Interviewer: The target is a KTSC domain-containing protein from Saprospiraceae, possibly just one domain of it: MRLLGTVPHQNALISVFKSNNKISIKIEVGPFEQHYKFLETEHLYDFESVKRFIDEEFISHSYAVFDQMNLKYQSICEQL

The starting design is a 90-residue minibinder: SMIREEIIARIKEVLSLLPDDHEVARKAKRFLRKLLSIAEKGGKIDRNLVEMFKYYHARVSNTPEAKTDPNFQRADKLMSEIKELMEKLQ

Computed backbone of the complex, before any changes:
């Protein structure tokens, strides 16, 4: 797996990886991360082509998922 | 300690800057009030609390208001300073 690049987004870190015929996007915020794995295509094959999909809508949906993760994280932390 | 007092002061300022009728701000303020209580009682600010803080800071930074509203901009900067201070306590 090879790092193609990163996209800093305020307090989030977005990393793009390539492994054989697969492209991966990882977004990290605080204690959480989401990982998307794709087969390489004519529209998704390098860092620049992946960056076109890392738009405001992608970020917004990522935070909606992180909000749910955070609810469970808080619940677990309260039991410790 | 002086670091703990600096954390407390900055949390109080963030609480005064952020509105209660904004969903992201309201949730962040609820967490910040819990963190403030722990800090004022001399409690331990452990790694889990720091990680939760990082999440709420990122959430505030990602609001449209963080680009346009001076109160959100100031709160965002203060939260960055609070994060640095908490790391020094670790």
């Amino acid at each position: 797996m090879r790092l193609l690049g990163t996209v800093p987004h305020q307090n989030a870190l977005i990393s793009v990886f390539k492994s054989n015929n697969k492209i991966s996007i990882k977004i990290e915020v605080g204690p959480f991360e989401q990982h998307y794995k794709f087969l390489e295509t004519e529209h998704l094959y390098d860092f620049e082509s992946v960056k076109r999909f890392i738009d405001e809508e992608f970020i917004s949906h990522s935070y909606a998922v992180f909000d749910q993760m955070n609810l469970k994280y808080q619940s677990i932390c309260e039991q410790l | 300690s002086m670091i703990r007092e600096e954390i407390i002061a900055r949390i109080k300022e963030v609480l005064s800057l952020l509105p209660d009728d904004h969903e992201v701000a309201r949730k962040a303020k609820r967490f910040l009030r819990k963190l403030l209580s722990i800090a004022e009682k001399g409690g331990k600010i452990d790694r889990n609390l720091v990680e939760m803080f990082k999440y709420y800071h990122a959430r505030v930074s990602n609001t449209p208001e963080a680009k346009t509203d001076p109160n959100f901009q100031r709160a965002d900067k203060l939260m960055s300073e609070i994060k640095e201070l908490m790391e020094k306590l670790q």

Where is the site?

Designer: It spans the target's helical surface from I59 to E78, strand residues L13, E28, V29 and F32, and loop residues Q10, N11, G30 and P31. The starting design has no reliable placement on it. All structures and changes in binding here come from computation, not measurement.

Interviewer: The first step is M to H at position 52, in the binder's third helix. What happens?

Designer: It is predicted to bind far better and becomes the best design so far. The binder now has a well-defined placement, with H52 hydrogen bonding to the target's N70 and resting against Y73. A polar ring can do both, which may help fix the orientation.

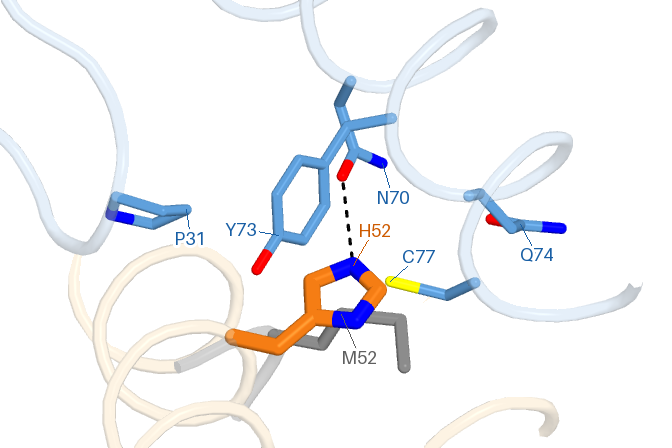
M to H at position 52 near target N70 and Y73, with the old side chain gray, the new one orange and target residues blue. Throughout, dashed lines are the polar contacts of just the one model drawn; the discussion ignores those that don't recur across predictions.

Interviewer: Along the same helix, what about N to H at position 62?

Designer: That outperforms in silico and is carried forward. Both residues lie against the target's Y63. A ring may suit that aromatic neighbor better, though the contacts alone don't explain the gain.

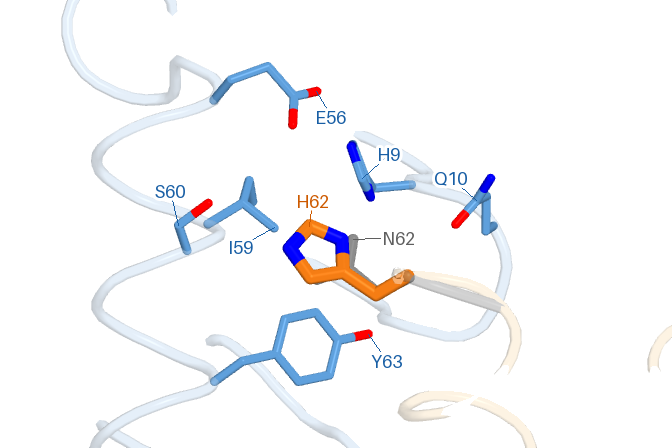
N to H at position 62, with target I59, S60 and Y63.

Interviewer: And A to T at position 58?

Designer: It is a much poorer predicted binder, so alanine stays. A58 sits against the target's N11 and Y63, and threonine also reaches V29. That extra contact may reflect crowding, and threonine is less comfortable in a helix.

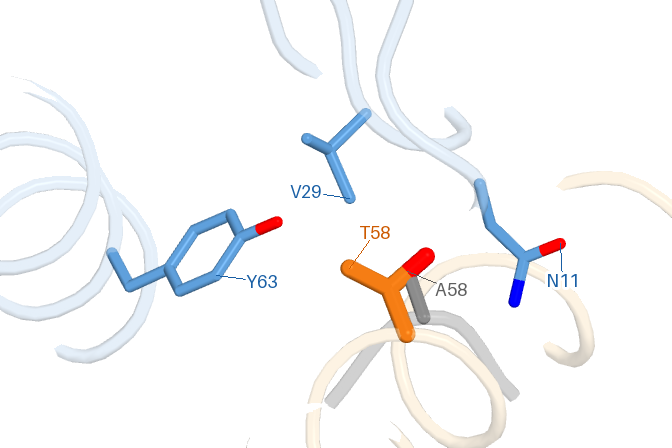
A to T at position 58, with target N11, V29 and Y63.

Interviewer: How does Y to L at position 55 fare?

Designer: It is computed to be strongly unfavorable and is dropped. Y55 lies against the target's F32, F66 and N70 and hydrogen bonds to D67. Leucine loses F66 and D67, probably for lack of reach and a polar group. The binder's H62 gains contacts with target E56 and I59, evidently without compensating.

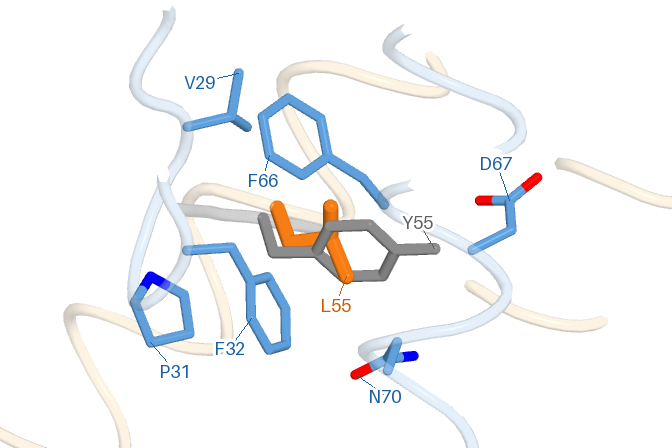
Y to L at position 55, with target F32, F66, D67 and N70.

Interviewer: What about A to V at position 58?

Designer: Valine underperforms badly in silico and is set aside. Like threonine, it adds the target's V29 to N11 and Y63. Since valine is nonpolar, their shared branched bulk is a likelier problem than threonine's hydroxyl.

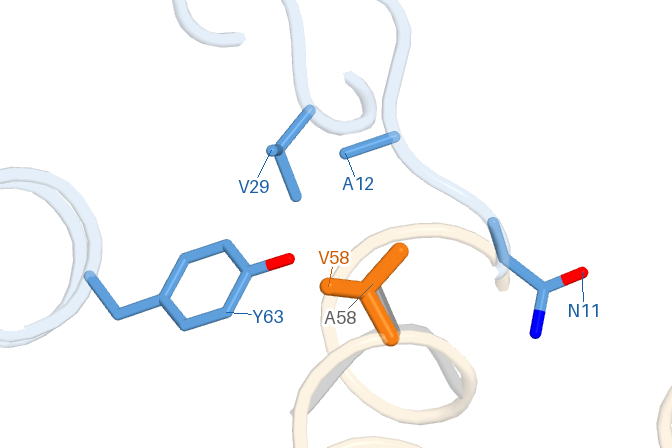
A to V at position 58, with target N11, V29 and Y63.

Interviewer: The next step pairs K to W at position 54 with Y to W at position 55. The result?

Designer: The pair is predicted to bind better and joins the best design so far. K54 only grazes the target's V29 and G30, whereas W54 covers L13, E28, V29 and G30 and hydrogen bonds to the N11 backbone. W55 gives up tyrosine's hydrogen bond but still touches F32, F66, D67 and N70, adding V29 and Y63. Broad rings plausibly bury more surface, but neither replacement can be credited alone.

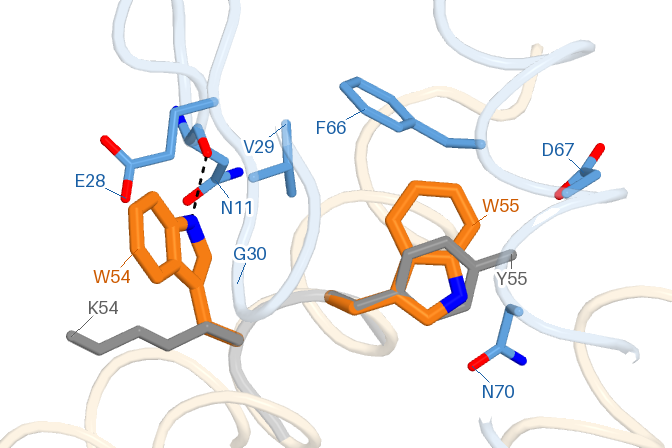
K to W at position 54 and Y to W at position 55, with target N11, V29, F66 and N70.

Interviewer: What does H to T at position 52 do?

Designer: It gives a poorer predicted binder, so histidine remains. Threonine loses the hydrogen bond to the target's N70 and merely brushes P31, Y73 and Q74. It seems too short for the job.

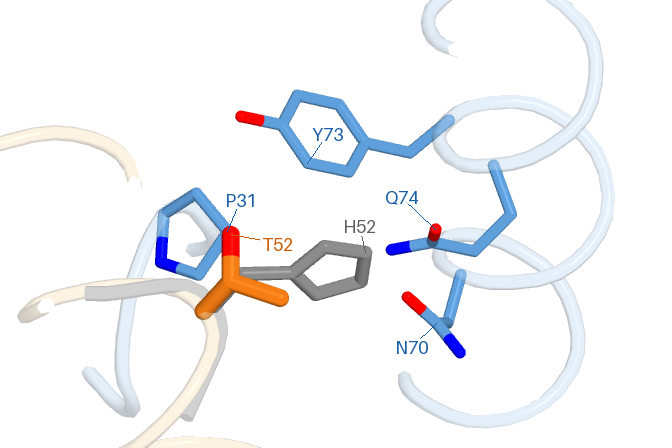
H to T at position 52, with target P31, N70, Y73 and Q74.

Interviewer: And W to H at position 55?

Designer: That is predicted to bind far worse, and tryptophan stays. The smaller ring keeps the target's F32, F66 and N70 but loses V29, Y63 and D67. Despite new hydrogen bonds from the binder's H62, this largely aromatic patch appears to need fuller coverage.

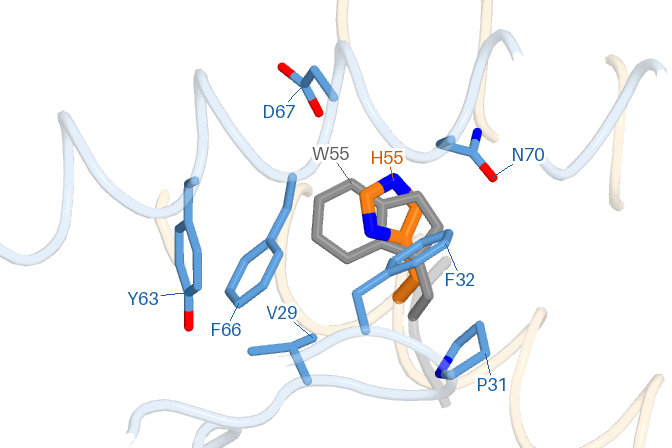
W to H at position 55, with target V29, F32, Y63, F66 and D67.

Interviewer: How about H to Y at position 62?

Designer: Predicted binding is about the same, so H62 is retained. Tyrosine keeps the target's Y63, reaches I59 and S60, and hydrogen bonds to E56 and the S60 backbone. Meanwhile the binder's A58 loses Y63, which may offset those gains.

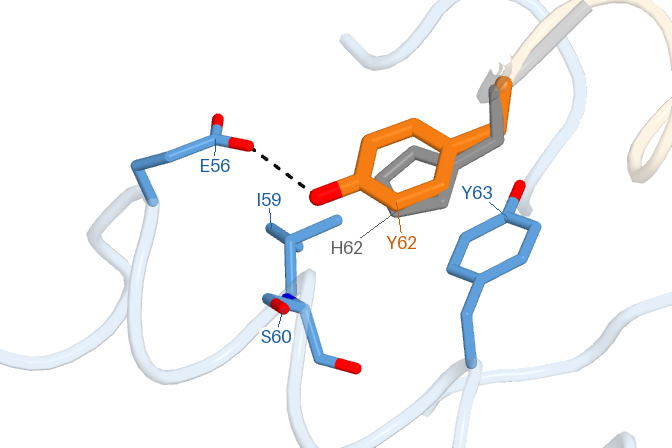
H to Y at position 62, with target E56, I59, S60 and Y63.

Interviewer: What comes of A to P at position 58?

Designer: It is computed to be highly unfavorable and is discarded. Proline trades the target's Y63 for V29, and the binder's W54 loses L13 and its bond to the N11 backbone. Proline lacks the amide hydrogen a helix relies on, so it may distort this stretch.

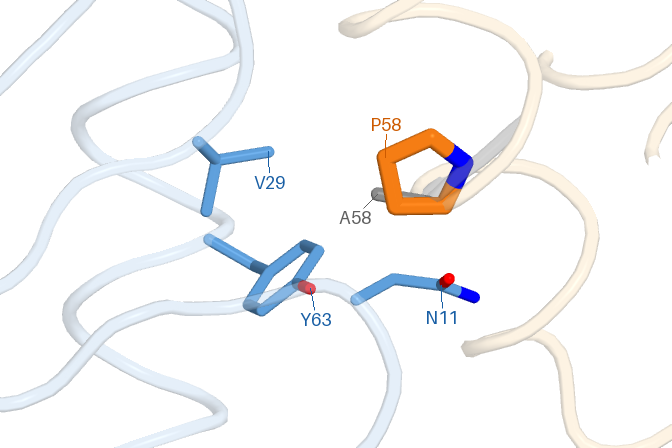
A to P at position 58, with target N11, V29 and Y63.

Interviewer: And A to E at position 58?

Designer: Glutamate is a far poorer predicted binder, so A58 stays. It adds V29 and hydrogen bonds to the target's H9, Y63 and N11 backbone. But the binder's W54 loses L13, E28 and its own bond to that backbone, suggesting that the longer side chain displaces a valuable neighbor.

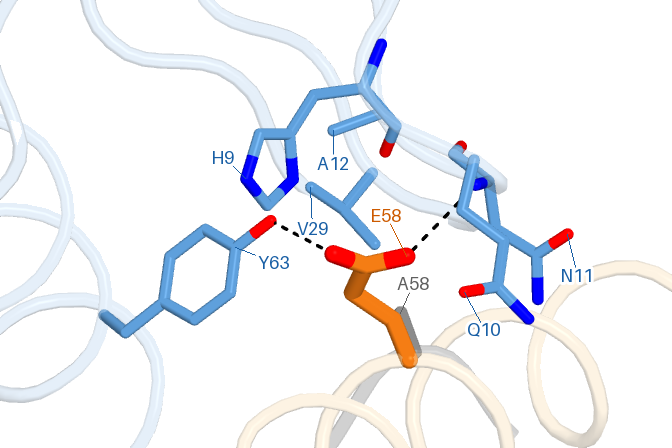
A to E at position 58, with target H9, N11, V29 and Y63.

Interviewer: What about H to Q at position 57?

Designer: The replacement is roughly neutral in silico and isn't adopted. Either residue only skims the target's N11, so this position probably contributes little.

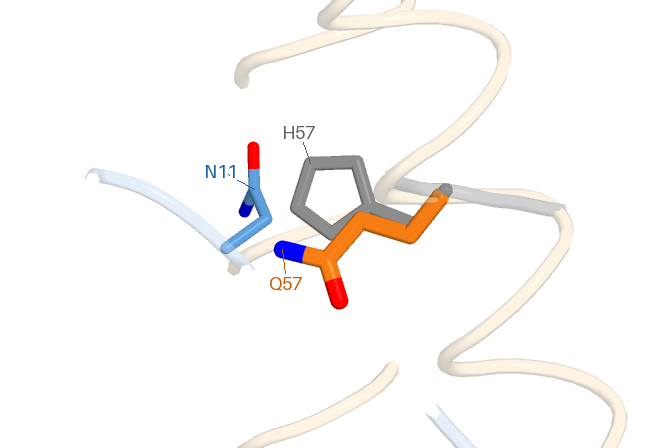
H to Q at position 57, with target N11.

Interviewer: Now W to N at position 54 comes with W to F at position 55. How do they do?

Designer: Together they underperform in silico, and both tryptophans remain. N54 has only a faint contact with the target's G30, while F55 holds F32, F66 and N70 but loses V29, Y63 and D67. Both cover less surface, so either could be responsible.

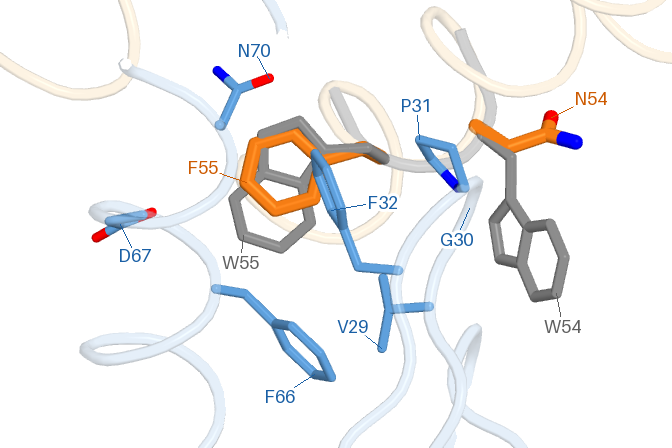
W to N at position 54 and W to F at position 55, with target V29, G30, F32 and F66.

Interviewer: And H to Q at position 52 with W to F at position 55?

Designer: That combination is predicted to bind worse and is dropped. Glutamine keeps the target's Y73 but hydrogen bonds to Q74 instead of N70. Phenylalanine again loses V29, Y63 and D67. The cost can't be divided between them.

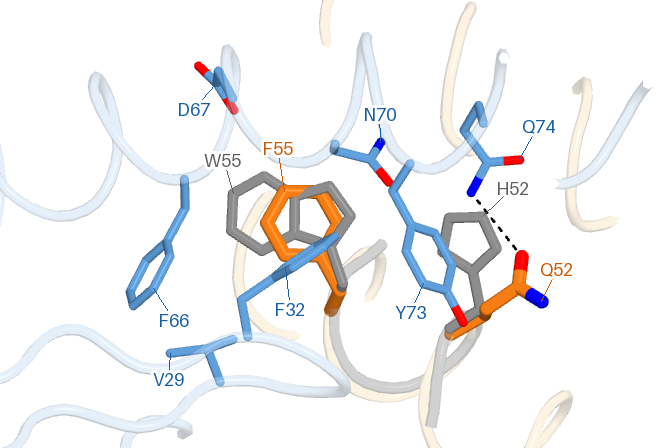
H to Q at position 52 and W to F at position 55, with target F66, N70, Y73 and Q74.

Interviewer: What about E to I at position 51 with Y to F at position 56?

Designer: The step is computed to be unfavorable, so neither is kept. Isoleucine adds the target's P31 to glutamate's contact with G30. Phenylalanine, lacking a hydroxyl, loses Y56's hydrogen bond to the target's N70 and only grazes N70 and Q74. That lost bond is a plausible cause, though it isn't isolated.

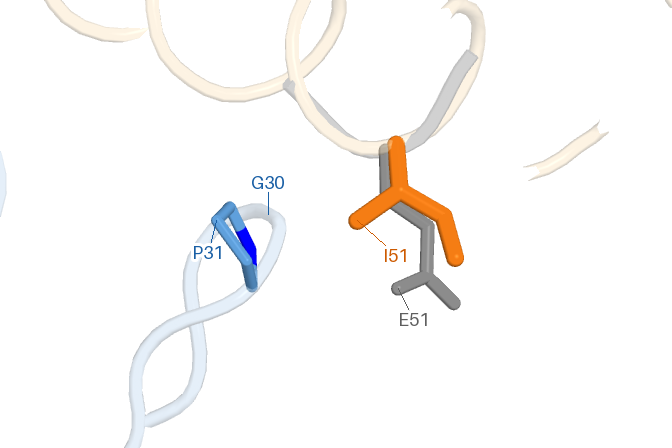
E to I at position 51, with target G30 and P31.

Interviewer: How does W to Y at position 54 fare with R to H at position 59?

Designer: The pair underperforms severely in silico and is set aside. The binder can no longer be placed reliably, so there are no new contacts to interpret. At stake are W54's hold on the target's strands and loops and R59's salt bridge to the target's D67, which a shorter, mostly uncharged histidine is unlikely to reproduce.

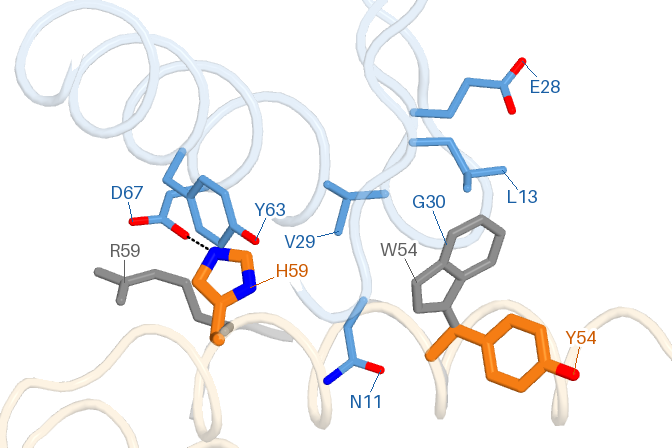
W to Y at position 54 and R to H at position 59, with target N11, L13, V29 and D67.

Interviewer: What happens with A to F at position 58?

Designer: It is predicted to bind much worse, and alanine stays. The ring adds the target's A12 and V29, but the binder's W54 loses L13, E28 and V29. Bulk here again seems to unseat the tryptophan one helical turn away.

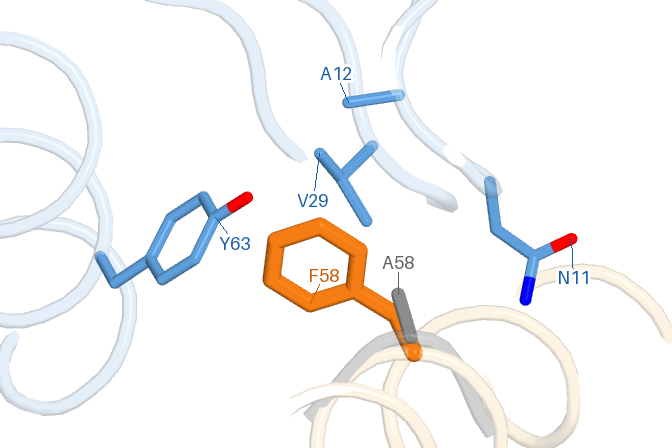
A to F at position 58, with target N11, A12, V29 and Y63.

Interviewer: And E to L at position 51?

Designer: Predicted binding is essentially unchanged, so E51 remains. Leucine touches the target's G30 and P31, as isoleucine does. That hints that the earlier pair's loss comes from position 56, although the two side chains aren't identical.

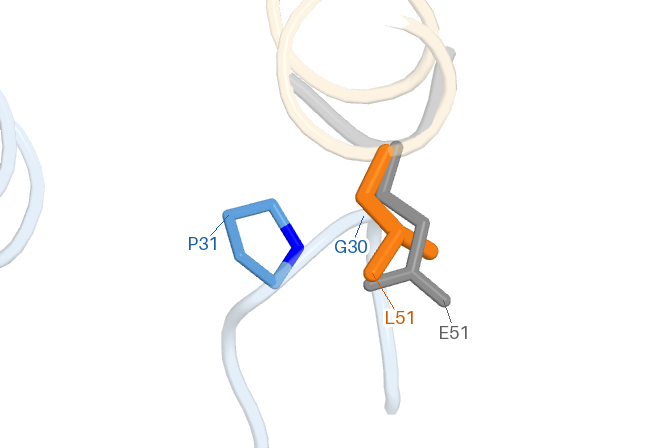
E to L at position 51, with target G30 and P31.

Interviewer: What about A to M at position 58 with H to F at position 62?

Designer: This is a poorer predicted binder and isn't carried forward. Methionine trades the target's Y63 for V29, while phenylalanine keeps Y63 and adds N11, I59 and S60. The binder's W54 loses E28 and its bond to the N11 backbone. That fits crowding at position 58, but the two effects can't be separated.

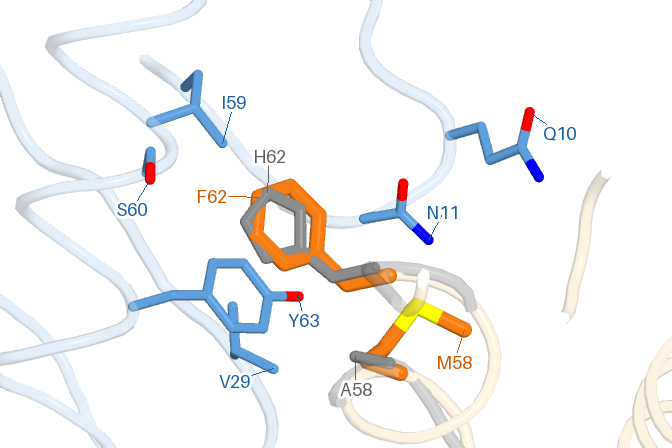
A to M at position 58 and H to F at position 62, with target N11, V29, I59 and Y63.

Interviewer: Which design is best overall?

Designer: The one with H52, W54, W55 and H62, which has a confidently modelled interface and is predicted to bind far better than the start: SMIREEIIARIKEVLSLLPDDHEVARKAKRFLRKLLSIAEKGGKIDRNLVEHFWWYHARVSHTPEAKTDPNFQRADKLMSEIKELMEKLQ

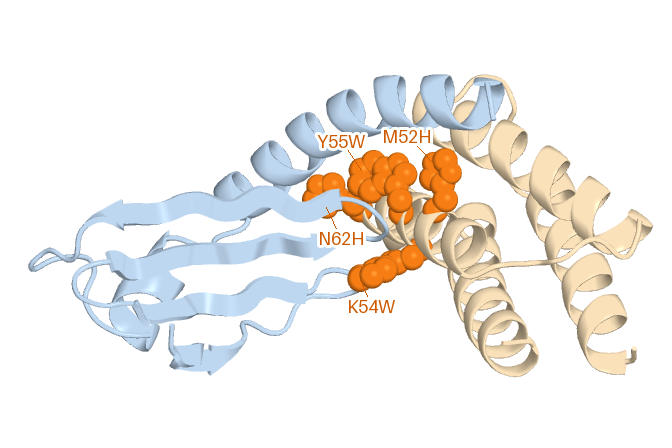
The final complex, with the target pale blue, the binder pale orange and side chains that differ from the start as orange spheres.

Interviewer: So what does this target want from a binder?

Designer: The predictions favor a helix with large aromatics at its center: W54 over the target's L13 and E28 to G30, and W55 against V29, F32, Y63 and F66. Around them they favor polar partners, with H52 and probably Y56 bonding to the target's N70, and histidine or tyrosine at position 62 beside Y63. The model also pairs the binder's R59 with D67, R30 with E78 and S61 with N11, though none is tested alone. Positions 51 and 57 look tolerant.

The predictions disfavor a short threonine at position 52, smaller side chains at 55 and every alternative tried to alanine at 58, where added contacts often come at W54's expense.